A binder for this site on the Bacillota phosphocarrier protein HPr had to deal with two kinds of chemistry on one largely helical face. Aromatic and methionine side chains offered a surface to bury, while the arginines around them carried positive charges that are costly to cover without a partner. All structures and effects described here were computed, and no assay stands behind any outcome.

Target sequence: MQKLTYKVKKMVGIHARPASALAQFARMYQSDIKLYCQNRCANAKRMVEIMELSIHKDEEILFEICGEDECRVVKALQQYCHSYL

Starting antibody Fv: VH: EVQLVESGGGLVQPGGSLRLSCAASGFTFDFDVFHWVRQAPGKGLEWVGWIFLGDGNTNYADSVKGRFTISADTSKNTAYLQMNSLRAEDTAVYYCARATFYDDDEIINGGGLAYWGQGTLVTVSS VL: DIQMTQSPSSLSASVGDRVTITCRASQDDDDELAWYQQKPGKAPKLLIYSLFFLSSGVPSRFSGSGSGTDFTLTISSLQPEDFATYYCQQNYGGTWTFGQGTKVEIK

Predicted structure:
């Protein structure tokens, strides 16, 4: 299991378009990816679940990554967060 | 003004090989996803595969796995499709396409293929 | 891979008609579905992505709906420029698949 925490900086909030982009990114990998905000959980590969977390700027999020490619995923997600979140 | 230009199509015999190129311009491509999509004459669209430029991860349609390889050279802003062991059913116009998401002029990979090249024809025939 | 089945394969309609095209996925695709328009000799054009969102420059007469495995493209009032072939497309698990297409013809 790999874990990544990140404080959201570049977006006012994660609405439908950012949620779709994050879900599309997560689907490129085989690992299961869970996204937490304030102890609420979403499957990071599902746009609707991400939107239901209602993530806003300056909130801390946590990814939990489990699978064969989890080390690759955590590296890619770190870059994704710095570029887009 | 993202532009995609395919090249390398032509006539090839069954069992042969061909390499297609997709030259991209307009924006930085080091964190983007390029797709290949083909269309046989008179037929529908068939997704071939994608490459993620950030780490080189790829995926392919079952119909081409083991025969086709997608690669990229980010220094040239170019994606490639290496096609081996070609068959008559691989005859098609090959498009490269790019998924993108717009938010205040920021490009983010999204849920659709917004940019397409004009295609290059591959004919596999004796 | 998820199979996408469009219906009908073709339809005839008049200008001003309400047109619906359906697409069914072989399993749940997380409501991530796109629709494309293609005219002969041209590359496809993205109409709708992520089920509901209109691509830039697409008229509001186009709309997407559906959930689970059943999805619909609606043209509320068909225009002369809308006679084309339409494709649905999904990406579940990192693979992308298109429906076989629906040709919309003038009646």
């Amino acid at each position: 299991m790999q874990k990544l925490t990140y404080k959201v900086k570049k977006m006012v909030g994660i609405h439908a378009r950012p949620a779709s982009a994050l879900a599309q990114f997560a689907r490129m990998y085989q690992s299961d990816i869970k996204l937490y905000c304030q102890n609420r959980c979403a499957n990071a590969k599902r746009m609707v679940e991400i939107m239901e977390l209602s993530i806003h700027k300056d909130e801390e999020i946590l990814f939990e990554i489990c699978g064969e490619d989890e080390c690759r995923v955590v590296k890619a997600l770190q870059q994704y967060c710095h570029s887009y979140l | 003004e993202v532009q995609l230009v395919e090249s390398g199509g032509g006539l090839v015999q069954p069992g042969g090989s061909l390499r297609l190129s997709c030259a991209a311009s307009g924006f930085t491509f080091d964190f983007d996803v390029f797709h290949w999509v083909r269309q046989a004459p008179g037929k529908g669209l068939e997704w071939v595969g994608w490459i993620f430029l950030g780490d080189g991860n790829t995926n392919y349609a079952d119909s081409v796995k083991g025969r086709f390889t997608i690669s990229a050279d980010t220094s040239k802003n170019t994606a490639y499709l290496q096609m081996n062991s070609l068959r008559a059913e691989d005859t098609a116009v090959y498009y490269c396409a790019r998924a993108t998401f717009y938010d205040d002029d920021e490009i983010i990979n999204g849920g659709g293929l917004a940019y397409w090249g004009q295609g290059t024809l591959v004919t596999v025939s004796s | 891979d998820i199979q996408m089945t469009q219906s009908p394969s073709s339809l005839s309609a008049s200008v001003g008609d309400r047109v619906t095209i359906t697409c069914r996925a072989s399993q749940d695709d997380d409501d991530e579905l796109a629709w494309y328009q293609q005219k002969p000799g041209k590359a496809p054009k993205l109409l709708i992505y992520s089920l509901f969102f209109l691509s830039s420059g697409v008229p509001s007469r186009f709309s997407g709906s559906g959930s689970g495995t059943d999805f619909t493209l609606t043209i509320s009032s068909l225009q002369p420029e809308d006679f084309a072939t339409y494709y649905c497309q999904q990406n579940y698990g990192g693979t992308w698949t298109f429906g076989q297409g629906t040709k919309v013809e003038i009646k």

Heavy- and light-chain residues carry the prefixes H: and L:, and unprefixed residues belong to the target. Numbering is sequential along each chain.

In the starting model, H:F31, H:V33, H:W50 and H:F52 together covered a patch that included F25, M28, Y80 and Y84. H:D55 paired with R72, and the acidic CDR-L1 engaged R27 and R46. Each mutant was made from, and compared with, the best design so far, called the working design.

Variant H:G111→D was predicted to be affinity-preserving. The CDR-H3 glycine had only grazed S20 and Q24, whereas aspartate packed against Q24. L:N91 also gained packing there, while L:E32 lost its packing on R27. The exchange brought no evident benefit, and the starting sequence remained the working design.

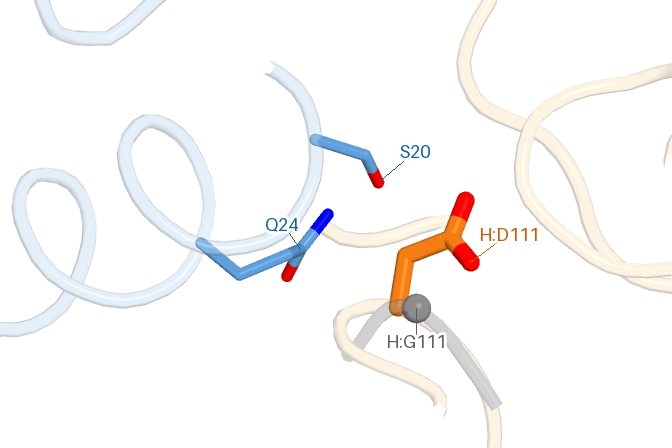
H:G111→D is shown beside S20 and Q24, with the old residue in gray, the new side chain in orange and target residues in blue. Throughout, dashed lines are the polar contacts of just the one model drawn; a bond that most other predictions lack is treated as absent in the text.

The H:D55→I + H:F101→I + H:I108→Y mutation severely compromised predicted affinity. H:D55, in CDR-H2, had hydrogen-bonded to Y29 and formed a salt bridge with R72. In CDR-H3, H:F101 had rested on R17 and H:I108 had brushed A21. The mutant could not be placed reliably on the target. Isoleucine cannot replace a carboxylate's polar bonds, which offered one possible cause, but no change was isolated.

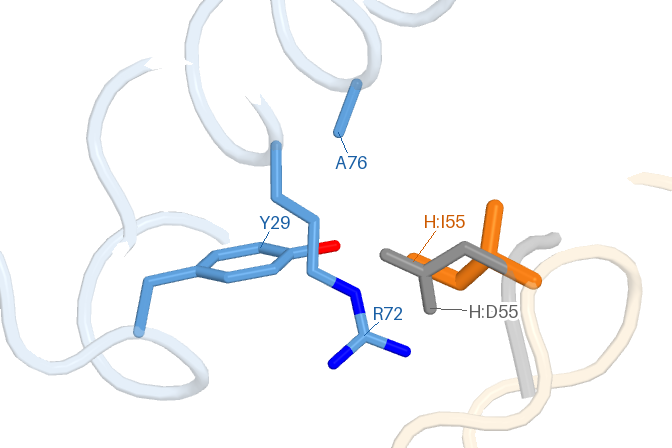
H:D55→I is shown with Y29, R72 and A76, the mutant overlaid on the earlier design's pose.

Where H:F52→W + L:S50→N was made, modelled affinity slipped. The tryptophan kept the CDR-H2 phenylalanine's contacts with F25 and M28 and reached Y29 and A76 as well, but H:F31 lost its hold on F25. In CDR-L2, asparagine retained serine's hydrogen bond to S20. The larger ring may have disturbed neighbouring packing, although either change could have been responsible.

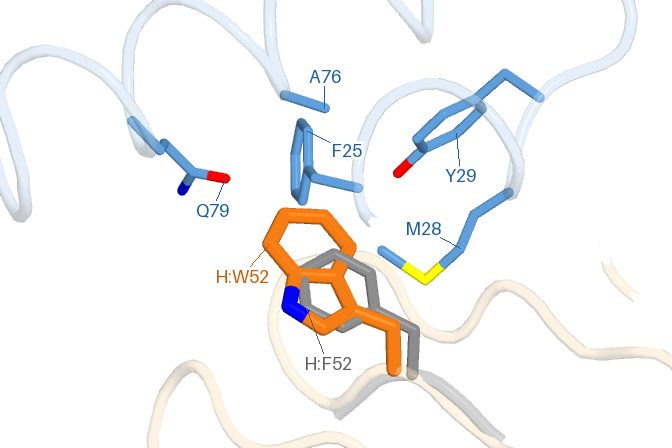
H:F52→W is shown with F25, M28, Y29, A76 and Q79.

Mutant H:F101→Y + H:I108→T + L:N91→L was computed to be affinity-lowering. The tyrosine lost phenylalanine's packing on R17, and the threonine remained marginal, near R17 and A21. In CDR-L3, leucine traded asparagine's hydrogen bond to Q24 for packing on that residue and a backbone hydrogen bond to R27. The loss could not be assigned to a single change.

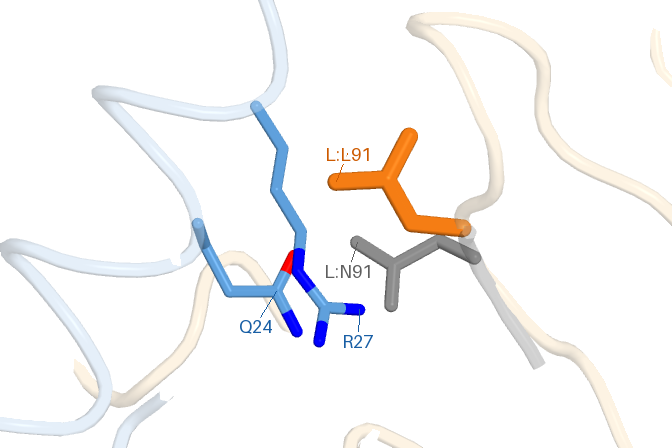
L:N91→L is shown with Q24 and R27.

The H:F101→Y + H:I108→L mutation spared predicted affinity and was not carried forward. Neither new side chain held a steady contact, so the packing of H:F101 on R17 appeared dispensable. Because the tyrosine was tolerated here, the preceding mutant's loss more probably arose from H:I108→T or L:N91→L.

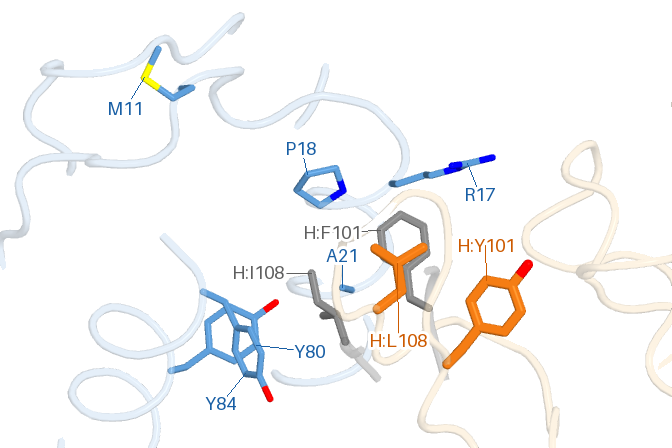
H:I108→L and H:F101→Y are shown with target residues including R17, P18, A21 and Y84.

With H:W50→L, expected affinity fell. The CDR-H2 tryptophan had lain against M28, whereas leucine made no lasting contact. New contacts from H:N57 to Y29, H:N59 to the M28 backbone and H:F101 to A21 did not compensate. A broad aromatic face suits the polarizable methionine side chain, and leucine was probably too small to cover it from this position.

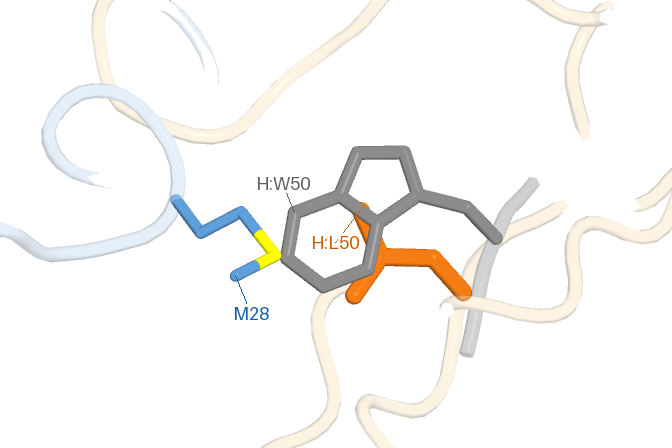
H:W50→L is shown with M28.

Variant H:D103→Q + H:G110→E + L:N91→G was predicted to be affinity-lowering. H:103 made no steady contact before or after, and glutamate at H:110 lost the glycine's faint contact with Q24. Glycine at L:91 gave up the hydrogen bond to Q24 and bonded to R27 through its backbone. Contacts appeared elsewhere, including one from H:G111 to Q24, and the overall pattern did not identify the cause.

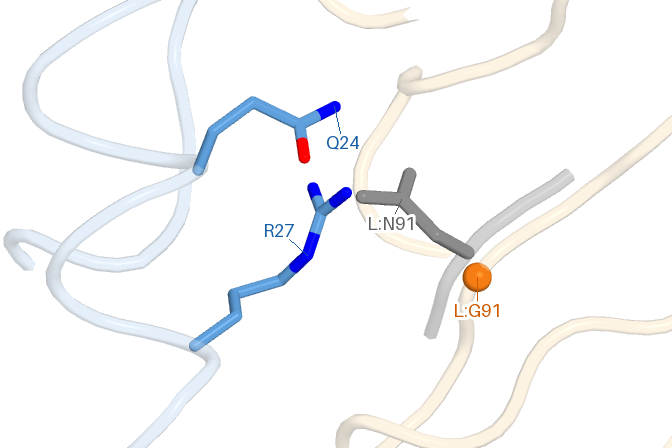
L:N91→G is shown with Q24 and R27.

The H:F52→I mutation compromised computed affinity. Phenylalanine had spanned F25 and M28, while isoleucine touched M28 and Y29 and left F25. Gains from H:F29 to Y84 and from L:D31 to R27 and M47 did not offset this. Hydrophobicity alone seemed insufficient at H:52, where a flat ring probably fitted better than a branched chain.

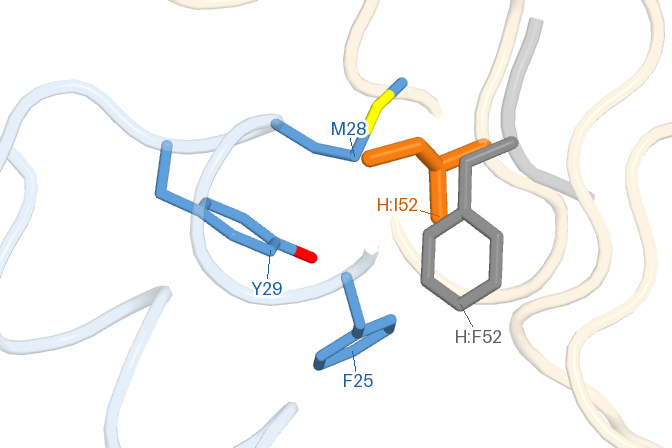
H:F52→I is shown with F25, M28 and Y29.

Where H:V33→L + H:F52→W was made, predicted affinity dropped steeply. Leucine in CDR-H1 still packed on M28, and tryptophan on F25 and M28, so the contacts themselves did not explain the drop. Enlarging two residues that converge on one methionine may have crowded the patch. Both mutants carrying H:W52 had fared worse, though neither tested it alone.

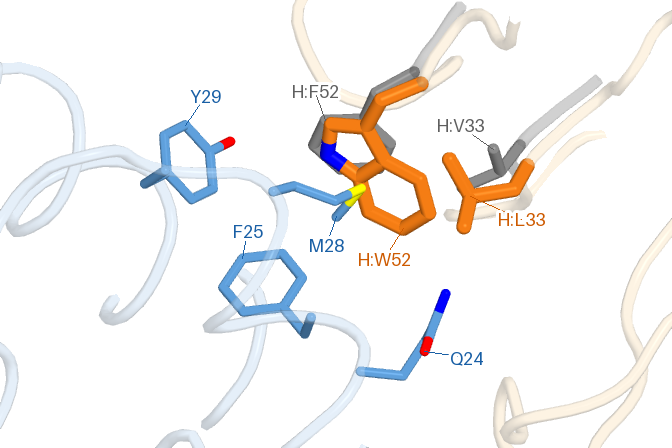
H:F52→W and H:V33→L are shown with Q24, F25, M28 and Y29.

Mutant H:G56→S was modelled as affinity-preserving. Like the glycine, serine only skirted R72. This edge of CDR-H2 apparently had room for a small polar group but little use for it, and the working design stayed as it was.

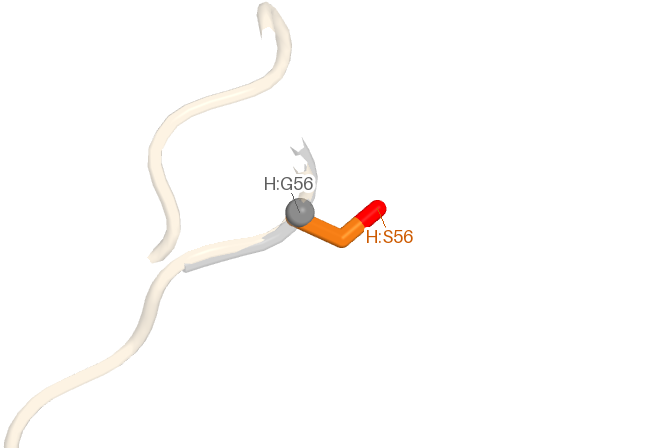
H:G56→S is shown with no target residue near enough to draw.

The L:N91→E + L:G93→N mutation boosted predicted affinity. Glutamate gave up asparagine's hydrogen bond to Q24, packed against R27 and formed a salt bridge with it, while L:D30 lost its own bridge to that arginine. L:93 stayed at the fringe of R27. Leucine and glycine at L:91 had bonded to R27 only through the backbone, so a well-placed negative charge was the likeliest source of the gain, although it was not tested alone. Both changes entered the working design.

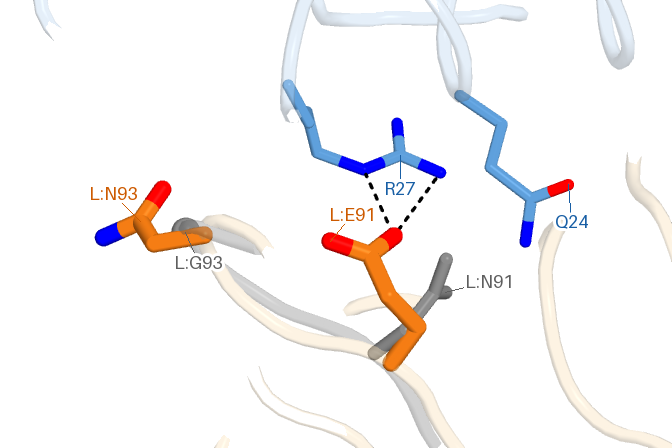
L:N91→E and L:G93→N are shown with Q24 and R27.

With L:D29→E + L:F53→Y + L:G94→I, modelled affinity fell sharply. L:29 remained marginal to R27, and the CDR-L2 ring at L:53 kept A16 but exchanged R17 for M47. Isoleucine at L:94 packed on M28, Y29 and Q30 but lost glycine's backbone-to-backbone hydrogen bond with R27. Hydrogen bonds from H:N57 to M28 and from L:E32 to S20 and Q24 also disappeared. A bulky residue may have prevented the close approach of CDR-L3, though the other changes could have contributed.

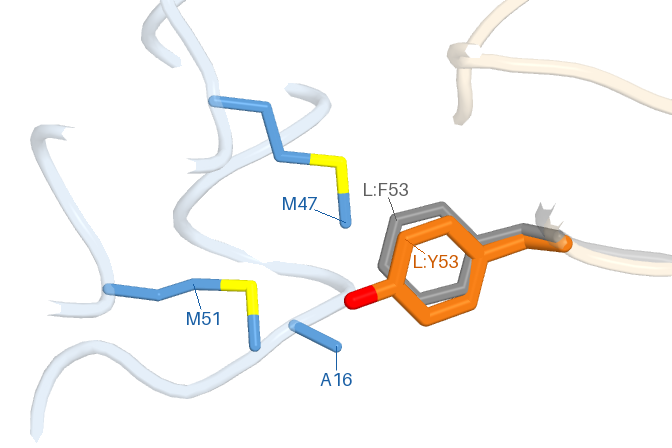
L:F53→Y is shown with A16, M47 and M51, the earlier binder overlaid on the new pose.

Variant L:E32→K was predicted to be affinity-lowering. The CDR-L1 glutamate had hydrogen-bonded to S20 and Q24 and formed a salt bridge with R27. Lysine still bonded to S20 and packed on Q24 and R27, but it set a positive charge beside the arginine. Charge reversal was the probable cause, and the return of the bridge from L:D30 to R27 did not make up for it.

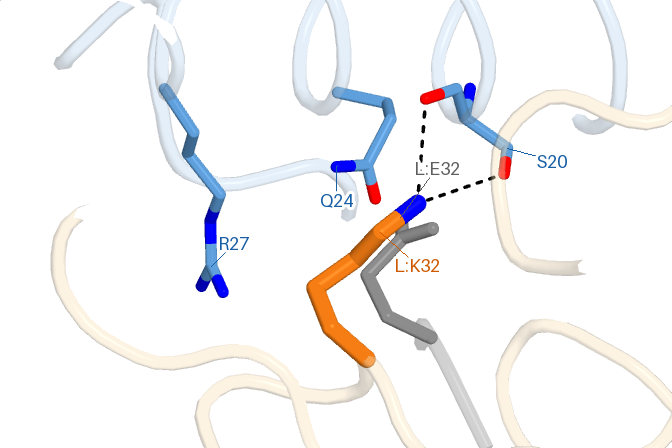
L:E32→K is shown with S20, Q24 and R27.

The H:D55→L + H:I108→W + L:S50→E mutation greatly compromised expected affinity, and no trustworthy binding pose emerged. Previously H:D55 had engaged Y29 and R72, H:I108 had packed on R17, and L:S50 had hydrogen-bonded to S20. Like the earlier mutant that could not be placed, this one combined an aliphatic residue at H:55 with an aromatic one at H:108. Lost charge pairing and excess bulk therefore remained inseparable explanations.

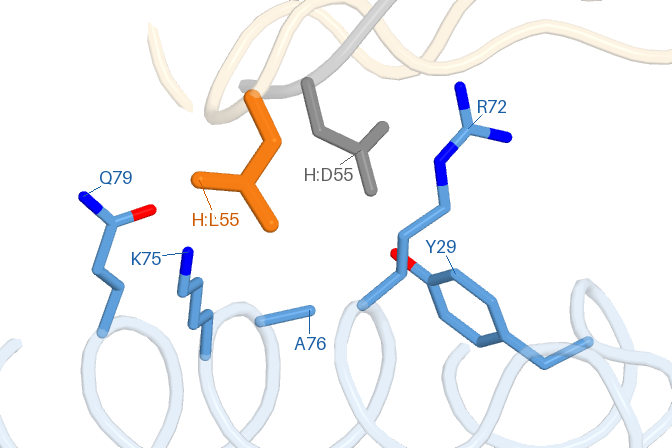
H:D55→L is shown with Y29, R72, K75, A76 and Q79.

Where L:D31→V was made, predicted affinity climbed, and the change joined the working design. The CDR-L1 aspartate had packed on M47 and hydrogen-bonded to its backbone, whereas valine had no steady contact. H:E106 gained a salt bridge with R17, and L:E32 lost its Q24 hydrogen bond and R27 packing. The local contacts did not explain the gain. Removing a charge from a run of acidic residues may have eased repulsion or the cost of shedding water.

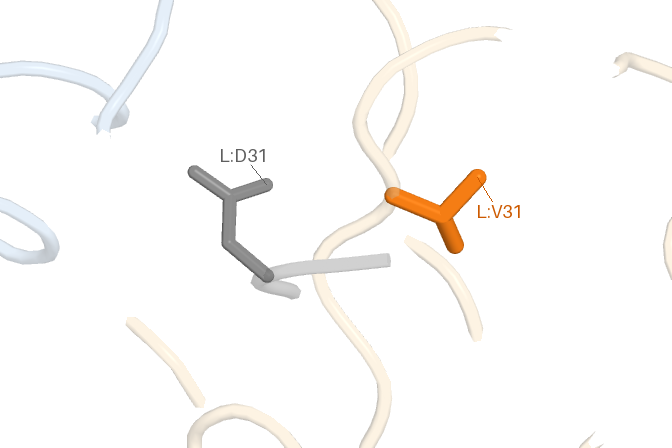
L:D31→V is shown with the earlier binder overlaid on the new pose and no target residue near enough to draw.

Mutant H:D104→S was computed to be affinity-preserving and was not retained. The CDR-H3 aspartate had barely reached R17, and serine made no steady contact. The bridge from H:E106 to R17 disappeared while H:N57 gained a hydrogen bond to R72, suggesting that little depended on the charge at H:104 in this design.

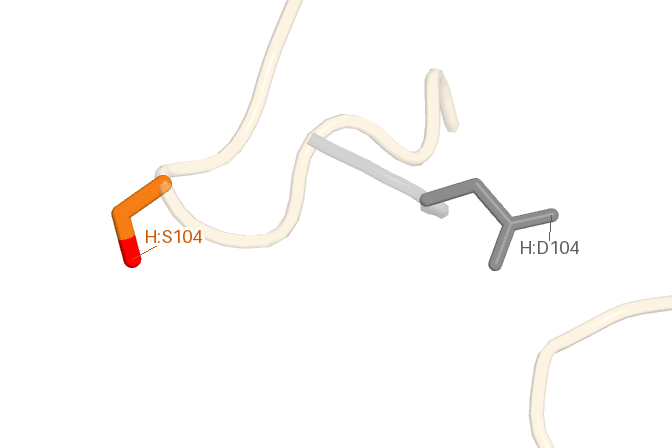
H:D104→S is shown with the earlier binder overlaid on the new pose and no target residue near enough to draw.

The H:G54→L + H:D105→E + H:G110→L mutation boosted modelled affinity, and all three changes were kept. None of the old residues had done more than graze the target. H:L54 now packed on A76, and the longer H:E105 formed a salt bridge with R17 as H:E106 lost its own. H:L110 packed on Q24 and F25 and made a backbone hydrogen bond to Q24. Nearby, H:Y102 gained a hydrogen bond to Y84. The leucines plausibly filled unused space around the hydrophobic patch, but the individual contributions were not separated.

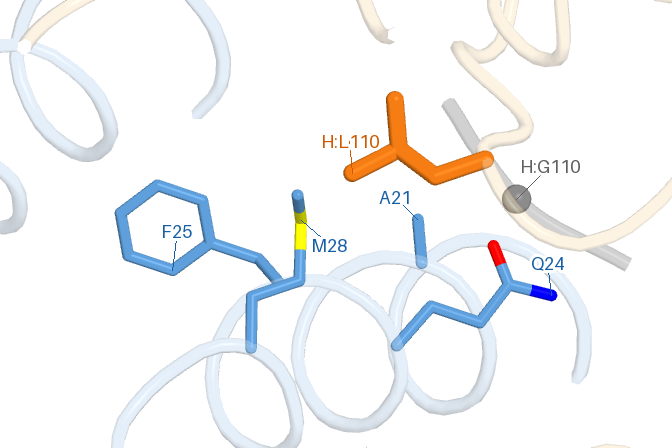
H:G110→L is shown with A21, Q24, F25 and M28.

The best design thus carried H:G54→L + H:D105→E + H:G110→L + L:D31→V + L:N91→E + L:G93→N. Its interface was modelled with confidence, and its predicted binding was far better than that of the starting antibody.

Final Fv: VH: EVQLVESGGGLVQPGGSLRLSCAASGFTFDFDVFHWVRQAPGKGLEWVGWIFLLDGNTNYADSVKGRFTISADTSKNTAYLQMNSLRAEDTAVYYCARATFYDDEEIINLGGLAYWGQGTLVTVSS VL: DIQMTQSPSSLSASVGDRVTITCRASQDDDVELAWYQQKPGKAPKLLIYSLFFLSSGVPSRFSGSGSGTDFTLTISSLQPEDFATYYCQQEYNGTWTFGQGTKVEIK

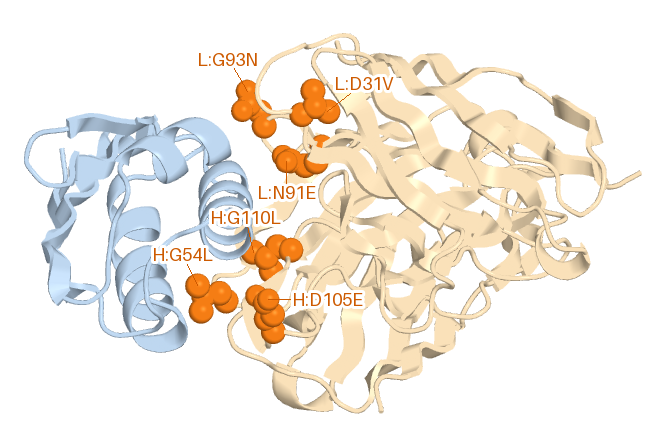
The whole final complex is shown with the target in pale blue, the binder in pale orange and the side chains that differ from the start as orange spheres.

The predictions favored a closely fitted hydrophobic core over F25 and M28. Tryptophan at H:50 and phenylalanine at H:52 each outperformed an aliphatic replacement, with valine at H:33 alongside and H:F31 extending the cover to Y80 and Y84. Leucines at H:54 and H:110 suited the margins of this patch, at least in combination with H:E105.

Around the core, the models favored carboxylates that reached an arginine: L:E32 and L:E91 for R27, H:D55 for R72, L:D29 and L:D30 for R46, and H:D103, H:D104 and H:E105 for R17. Direct support was strongest for L:E32. Negative charge was not useful everywhere, since H:D104 had been replaceable in an earlier design and valine was preferred at L:31. Glycine at L:94 kept a backbone bond to R27.

The predictions argued against a positive charge beside R27 and against smaller aliphatic residues at H:50 or H:52. On the weaker evidence of combined changes, they also disfavored extra bulk at H:33, H:52 or L:94, and an aliphatic H:55 together with an aromatic H:108.